# Fitting a minibinder to a Rimavirus minor tail protein

This site poses a mixed chemical problem. Its strands and loops expose greasy side chains next to hydroxyls and backbone amides, so a binder must cover the former without stranding the latter, stripped of water and lacking hydrogen-bond partners. The target is a Rimavirus minor tail protein, possibly just one domain, and the binder has 86 residues.

Target sequence: MATVTTTPVVLNVGSQLIQNLGPDDLYVGQSYSDGTPTVTTANGIRLSVGESISYNNQNTKPSVVSSGTSEVRTMHSVTGVYLASAPAPAPAV

Starting binder: SNYNGMEKVKGNPVYEIVFKMWDKYTTEEIYEIAKKDKEGFKKIVEEAAKELGLDLKDLTIEIEGDKATIKFGKYKQFIMDFEYNQ

A model of the two together, with the target as the first chain:
Amino acid sequence: MATVTTTPVVLNVGSQLIQNLGPDDLYVGQSYSDGTPTVTTANGIRLSVGESISYNNQNTKPSVVSSGTSEVRTMHSVTGVYLASAPAPAPAV
Amino acid sequence: SNYNGMEKVKGNPVYEIVFKMWDKYTTEEIYEIAKKDKEGFKKIVEEAAKELGLDLKDLTIEIEGDKATIKFGKYKQFIMDFEYNQ
Repeated sequence: MATVTTTPVVLNVGSQLIQNLGPDDLYVGQSYSDGTPTVTTANGIRLSVGESISYNNQNTKPSVVSSGTSEVRTMHSVTGVYLASAPAPAPAV
Repeated sequence: SNYNGMEKVKGNPVYEIVFKMWDKYTTEEIYEIAKKDKEGFKKIVEEAAKELGLDLKDLTIEIEGDKATIKFGKYKQFIMDFEYNQ
């Protein structure tokens, strides 16, 4: 279980189920090749309280940010595939 | 949709089983049960499916090596990596 704030962070590497326990919205994205977070509240996939997402990449870290404070739980999986060419969200440059 | 290698899991009964298990157990507890008590793991998956009103005839639970597979009917399966070292 992790506490996610308004500062973007990465989670552990690999495919995993990610659930937002709230109380605030969670936004989920990928990481840059250097392992830093790409996600913002503008570009992430929004999870409201109780929603979950499957991150399907064994070789990269998901990134997460909250609109306030979100408790997050995860479960690692191998449901995903290697995504050699998956499009990333447009990074802020 | 599965843009960027991510997929919301709404409506897939296999993921609803996992969420029902999460009502009673932490991820770490589920991993320990899968490691140490394979029949106990199968029972908690079956109980979660029953609580959801799912037909157990459609449920398949397989534990091989360091992975547990949960299948339900024709839905996309979930493969848990219970030996993942965080």

All structures and binding effects here are computed, and however believable, none has been measured. Substitutions are always in the binder. Each mutant is built on and compared with the reference, the best design so far.

## p.Val9Thr + p.Tyr15Trp + p.Lys76Phe

Binder Val9 touches target Leu17, Ser52 and Ser54, Tyr15 shares that leucine, and Lys76 has no lasting contact. The model rates this mutant much less likely to bind. It cannot be placed reliably, so no contacts reveal which change matters.

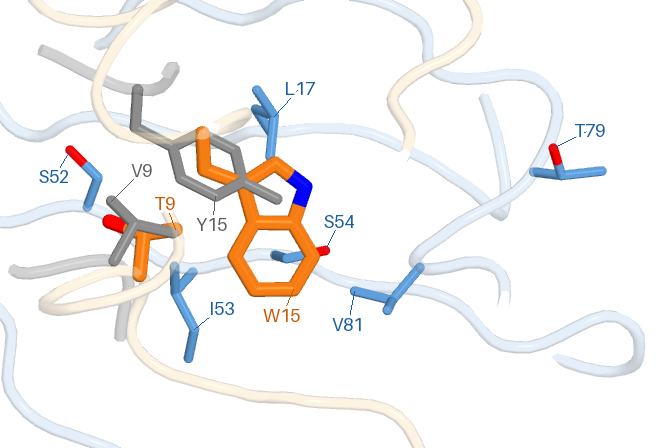
p.Val9Thr and p.Tyr15Trp near target Leu17, Ser52 and Ser54, with old side chains gray, new ones orange and target residues blue. These views use one predicted model apiece and draw its polar contacts as dashes; the description keeps to bonds found in a majority of the models.

## p.Glu7Leu + p.Tyr15Trp

Binder Glu7 pairs its backbone with target Ser54, while Tyr15 rests against target Leu17. Binding becomes much less likely, by the model. Both replacements keep those contacts, but binder Phe19 and Trp22 lose Leu17. Perhaps the larger indole crowds its helix neighbours in this setting, though Leu7 could also be responsible.

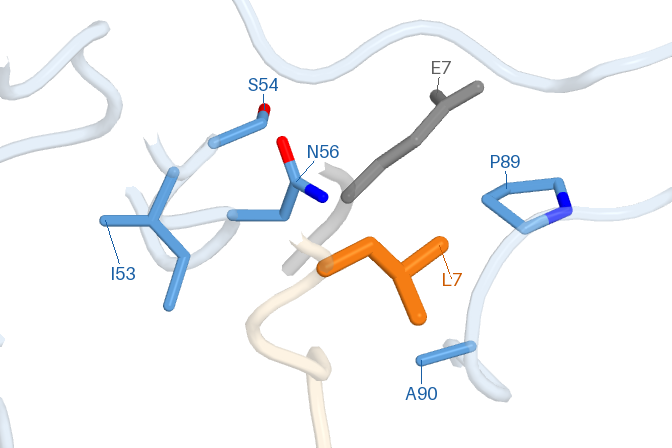
p.Glu7Leu beside target Ile53, Ser54 and Asn56.

## p.Asn4Ala + p.Phe19Tyr + p.Met80Gln

Binder Asn4 hydrogen-bonds through its backbone to target Gln30, Phe19 covers target Leu17 and Ser52, and Met80 meets target Met75. The predicted chance of binding falls sharply, and no dependable pose emerges. Tyr19 and Gln80 both bring polar groups to greasy contacts, which may be costly.

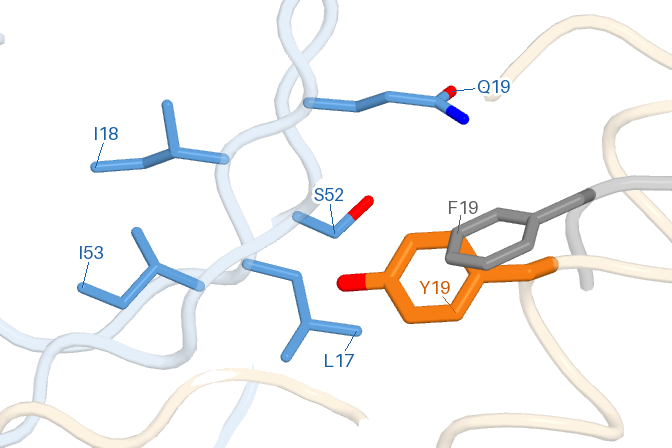
p.Phe19Tyr near target Leu17, Gln19 and Ser52.

## p.Phe78Glu + p.Ile79Asn + p.Gln86His

Binder Phe78 spans target Leu17, Met75 and Ser77. Ile79 lies against target Val78 and pairs with its backbone, while Gln86 grazes target Asn12. By the model, this mutant is far less likely to bind. Its placement is uncertain, but a carboxylate between leucine and methionine would plausibly pay heavily for shedding water.

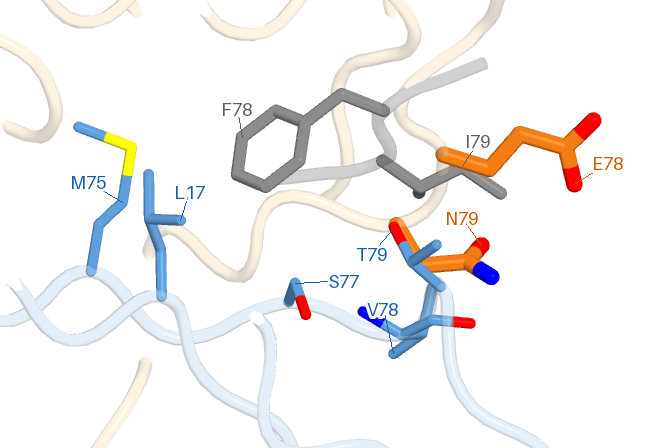
p.Phe78Glu and p.Ile79Asn overlaid on the reference pose, near target Leu17, Met75 and Val78.

## p.Val9Gln + p.Trp22Tyr + p.Met80Trp

Binder Trp22 reaches target Leu17, Gln19, Arg73, Thr74 and Met75. Val9 sits by target Leu17, Ser52 and Ser54, and Met80 by target Met75. The model finds binding much less likely and settles on no trustworthy arrangement. Tyrosine may cover too little of the tryptophan's footprint, or either of the other, larger replacements may not fit.

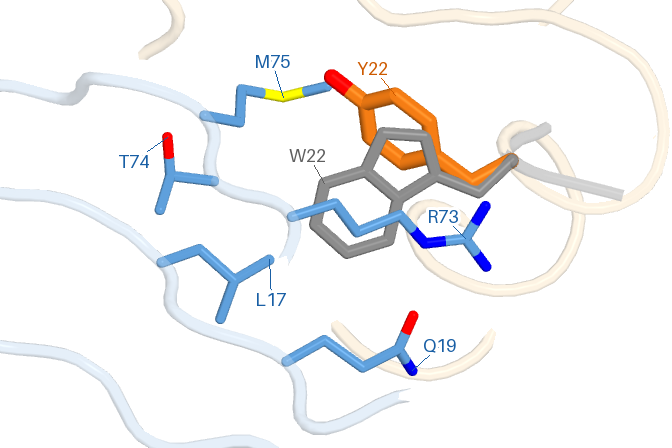
p.Trp22Tyr overlaid on the reference pose, near target Leu17, Arg73 and Met75.

## p.Val9Thr + p.Val18Ile + p.Phe19Val

Binder Val9 and Phe19 both touch target Leu17 and Ser52, and Val18 touches target Met75. This combination is more likely to bind, by the model, and becomes the reference.

Thr9 keeps valine's branched shape but adds a hydroxyl, and it now hydrogen-bonds to target Ser52, with backbone pairing as well. Ile18 bridges target Leu17 and Met75 as the smaller Val19 withdraws, and binder Tyr15 gains a hydrogen bond to target Ser54. Thr9 also appears in the first mutant, so its value probably depends on its neighbours.

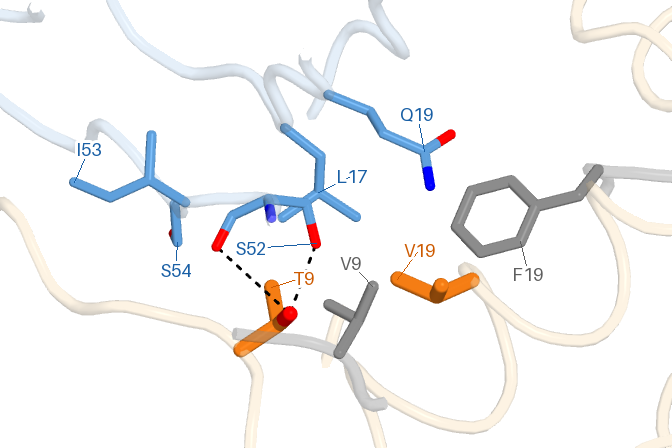
p.Val9Thr and p.Phe19Val near target Leu17, Gln19 and Ser52.

## p.Gly5Asn + p.Lys76Phe

Binder Gly5 pairs with the backbone of target Asn56, and Lys76 now leans on target Tyr82. The modelled likelihood of binding rises, so both substitutions join the reference. Asn5 keeps the pairing and adds side-chain contact with Asn56, possibly steadying the loop. Phe76 finds no consistent partner and binder Asp81 loses its backbone bond to target His76, so the contacts explain the gain only partly.

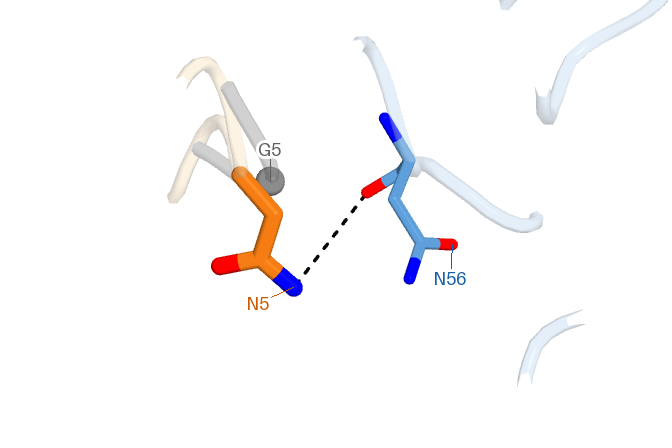
p.Gly5Asn beside target Asn56.

## p.Tyr3Phe + p.Asn4Glu + p.Val19Thr

Binder Tyr3 and Asn4 have no persistent target partners here, and Val19 only brushes target Gln19 and Ser52. The model judges the mutant less likely to bind. Phe3 and Glu4 remain unengaged and Thr19 skims Ser52, so the contacts leave the decline unexplained.

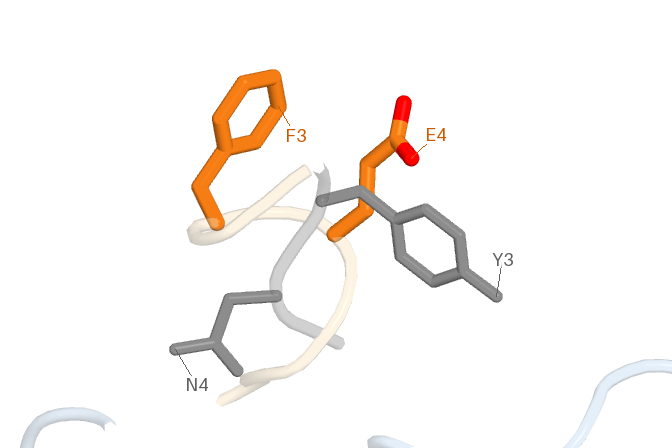
p.Tyr3Phe and p.Asn4Glu with the old binder overlaid on the new pose, and no target residue close enough to draw.

## p.Trp22Thr + p.Tyr84Ser

Binder Trp22 covers target Leu17, Gln19, Arg73, Thr74 and Met75. Tyr84 hydrogen-bonds to target Asn12 and touches target Val13 and His76. With both rings gone, binding is predicted to be far less likely. Thr22 holds only Arg73, and Ser84 disengages. A new hydrogen bond to that arginine seems poor compensation for so much lost surface.

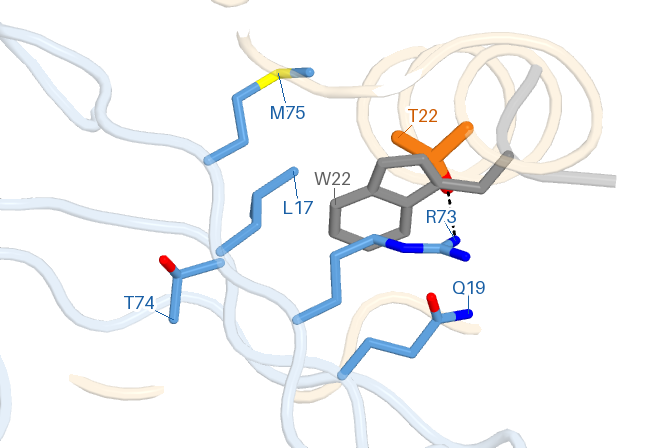
p.Trp22Thr among target Leu17, Gln19, Arg73, Thr74 and Met75.

## p.Trp22Thr + p.Ile79Ser + p.Tyr84Ser

The same two aromatics are replaced along with binder Ile79, which lies against target Val78. This mutant is also much less likely to bind than the reference, by the model. Ser79 keeps the backbone pairing but loses the side-chain contact, and binder Phe78 and Met80 come off target Met75. The aromatic replacements already produce a large drop, so Ser79's share is unclear.

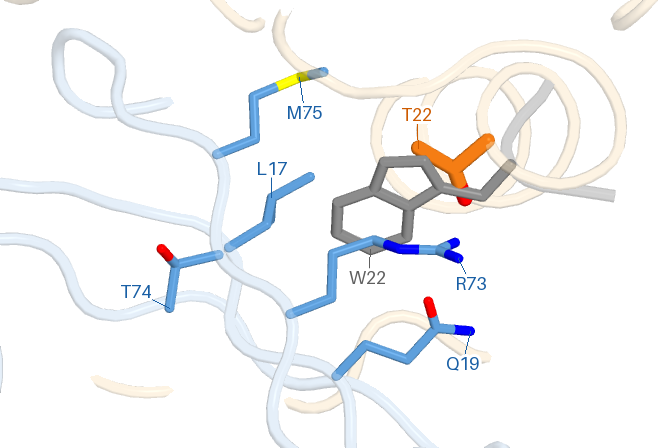
p.Trp22Thr facing target Leu17, Arg73 and Met75.

## p.Glu7Ala + p.Thr27Ile + p.Ile79Phe

Binder Glu7 and Ile79 pair with the backbones of target Ser54 and Val78, respectively. Thr27 hydrogen-bonds to the backbone of target Thr74 and touches target Met75. The computed odds of binding drop steeply.

Ala7 keeps its pairing, but Ile27 has no hydroxyl for Thr74, and Phe79 trades Val78 for a backbone bond to target Ser77. Binder Ile30 also leaves Met75, and Tyr31 loses its bond to target His76. The added hydrophobic bulk appears to displace useful anchors.

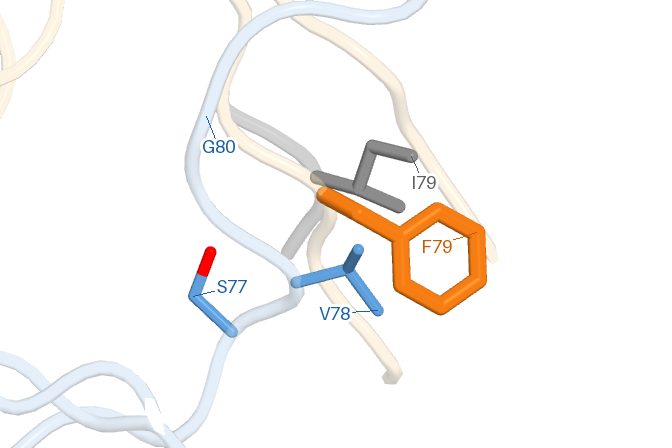
p.Ile79Phe near target Ser77, Val78 and Gly80.

## p.Asn4Tyr + p.Asn5His + p.Glu7Asp

Binder Asn4 is unengaged, Asn5 touches and pairs with target Asn56, and Glu7 pairs with target Ser54. The result is less likely to bind, according to the model. Tyr4 reaches target Gln30, Tyr55 and Asn57, and both backbone pairings survive, but His5 loses the side-chain contact with Asn56. That loss or the shorter Asp7 may outweigh the added surface.

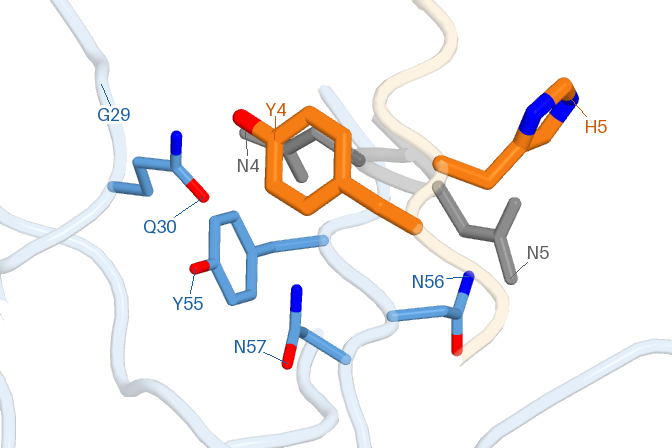
p.Asn4Tyr and p.Asn5His near target Gln30, Tyr55, Asn56 and Asn57.

## p.Tyr15Trp + p.Asp58Lys + p.Met80Phe

Binder Tyr15 touches target Leu17 and Ser54, hydrogen-bonding to the serine. Asp58 has no regular partner, and Met80 meets target Met75. The model considers this mutant more likely to bind, making it the new reference.

Trp15 gives up the hydrogen bond but extends to target Val81, Phe80 keeps Met75, and Lys58 makes no stable contact. Both earlier Trp15 mutants still carry Phe19, so the smaller Val19 may make room for the indole, though no mutant isolates this.

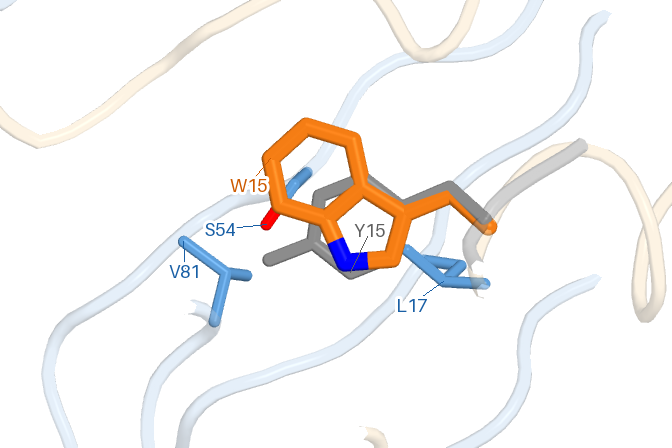
p.Tyr15Trp against target Leu17, Ser54 and Val81.

## p.Lys74Phe + p.Phe80Leu

Binder Lys74 grazes target Leu83, and Phe80 rests on target Met75. The mutant is about as likely to bind, by the model, and the reference stays. Phe74 picks up target Ala90, while Leu80 maintains the methionine contact, suggesting that position 80 needs no aromatic ring.

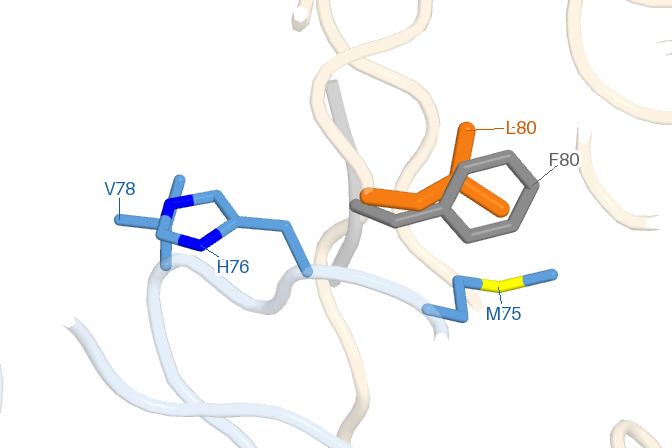
p.Phe80Leu near target Met75, His76 and Val78.

## p.Asn12His + p.Ile30Thr + p.Phe76Tyr

Binder Asn12 is in faint contact with target Val81, as is Phe76 with target Tyr82 and Leu83. Ile30 sits against target Met75. Predicted binding becomes less likely. His12 hydrogen-bonds to the Val81 backbone, and both it and Tyr76 touch Tyr82. Thr30 still reaches Met75, but its smaller, more polar side chain may cost more than those additions return.

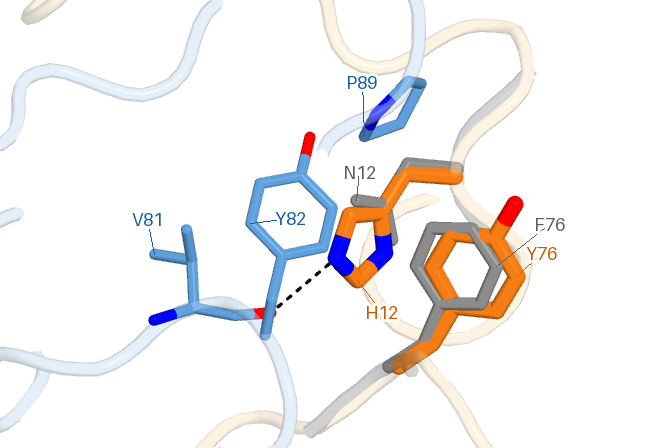
p.Asn12His and p.Phe76Tyr near target Val81 and Tyr82.

## p.Thr9Ile + p.Tyr31Trp + p.Lys74Ser

Binder Thr9 hydrogen-bonds to target Ser52 and touches target Ile53, Tyr31 lies on target Met75, and Lys74 skims target Leu83. Here the model makes binding far less likely and offers no reliable pose. Isoleucine removes the hydroxyl suited to Ser52, and Trp31 might overcrowd the methionine.

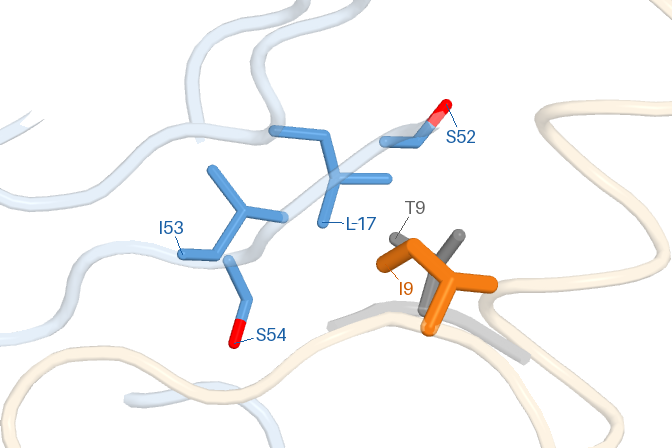
p.Thr9Ile near target Leu17, Ser52, Ile53 and Ser54.

## p.Met6Phe + p.Gln77Arg + p.Tyr84Leu

Binder Met6 nestles among target Val28, Gly29, Ile45, Ile53 and Tyr55. Gln77 touches target Leu83, and Tyr84 lies against and hydrogen-bonds to target His76. By the model, the mutant is much less likely to bind.

Phe6 keeps the same neighbours, but binder Lys8 loses its bond to the target Arg46 backbone, hinting that the rigid ring shifts the strand. Arg77 and Leu84 make only glancing contacts, and leucine cannot replace the tyrosine's hydrogen bond.

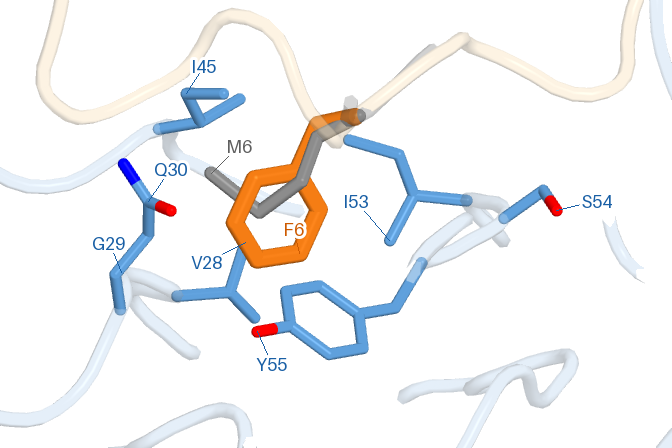
p.Met6Phe among target Val28, Gly29, Ile45, Ile53 and Tyr55.

## What the predictions favor

The best design carries p.Gly5Asn + p.Val9Thr + p.Tyr15Trp + p.Val18Ile + p.Phe19Val + p.Asp58Lys + p.Lys76Phe + p.Met80Phe. By the model, it is far more likely to bind than the start, and its interface is confidently predicted.

Final binder: SNYNNMEKTKGNPVWEIIVKMWDKYTTEEIYEIAKKDKEGFKKIVEEAAKELGLDLKKLTIEIEGDKATIKFGKYFQFIFDFEYNQ

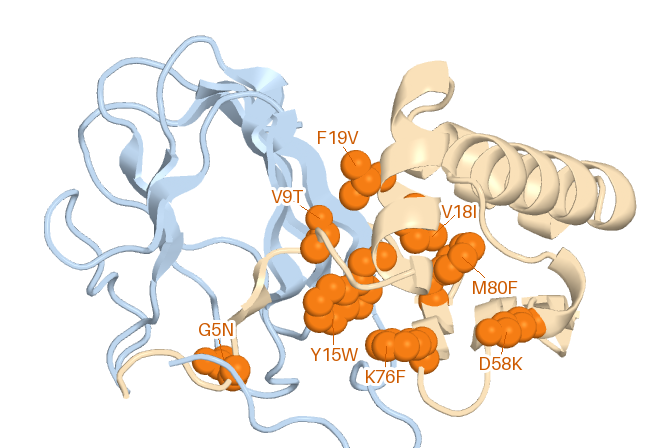
The final complex, with the target pale blue, the binder pale orange and side chains that differ from the start as orange spheres.

The predictions favor broad hydrophobic cover of target Leu17 and Met75. Binder Ile18, Trp22 and Phe78 bridge the two, Trp15 covers the leucine, and Ile30, Tyr31 and Phe80 surround the methionine. Leucine also seems to serve at 80, and a small residue at 19 may accommodate Trp15.

Around that patch, they favor backbone pairing from binder Asn5, Glu7, Thr9 and Ile79 to target Asn56, Ser54, Ser52 and Val78, respectively. Binder Thr9, Thr27 and Tyr84 offer hydroxyls suited to target Ser52, Thr74 and His76. Flexible Met6 fills the hydrophobic spot by target Ile45 and Ile53, and binder Lys8 forms a salt bridge with target Glu51.

The changes to avoid, on these predictions, are shrinking binder Trp22, making positions 30, 78, 79 or 80 polar, and removing those hydroxyls. Each lesson is inferred from grouped substitutions, and context matters: all three substitutions of the poorly rated first mutant end up in the best design.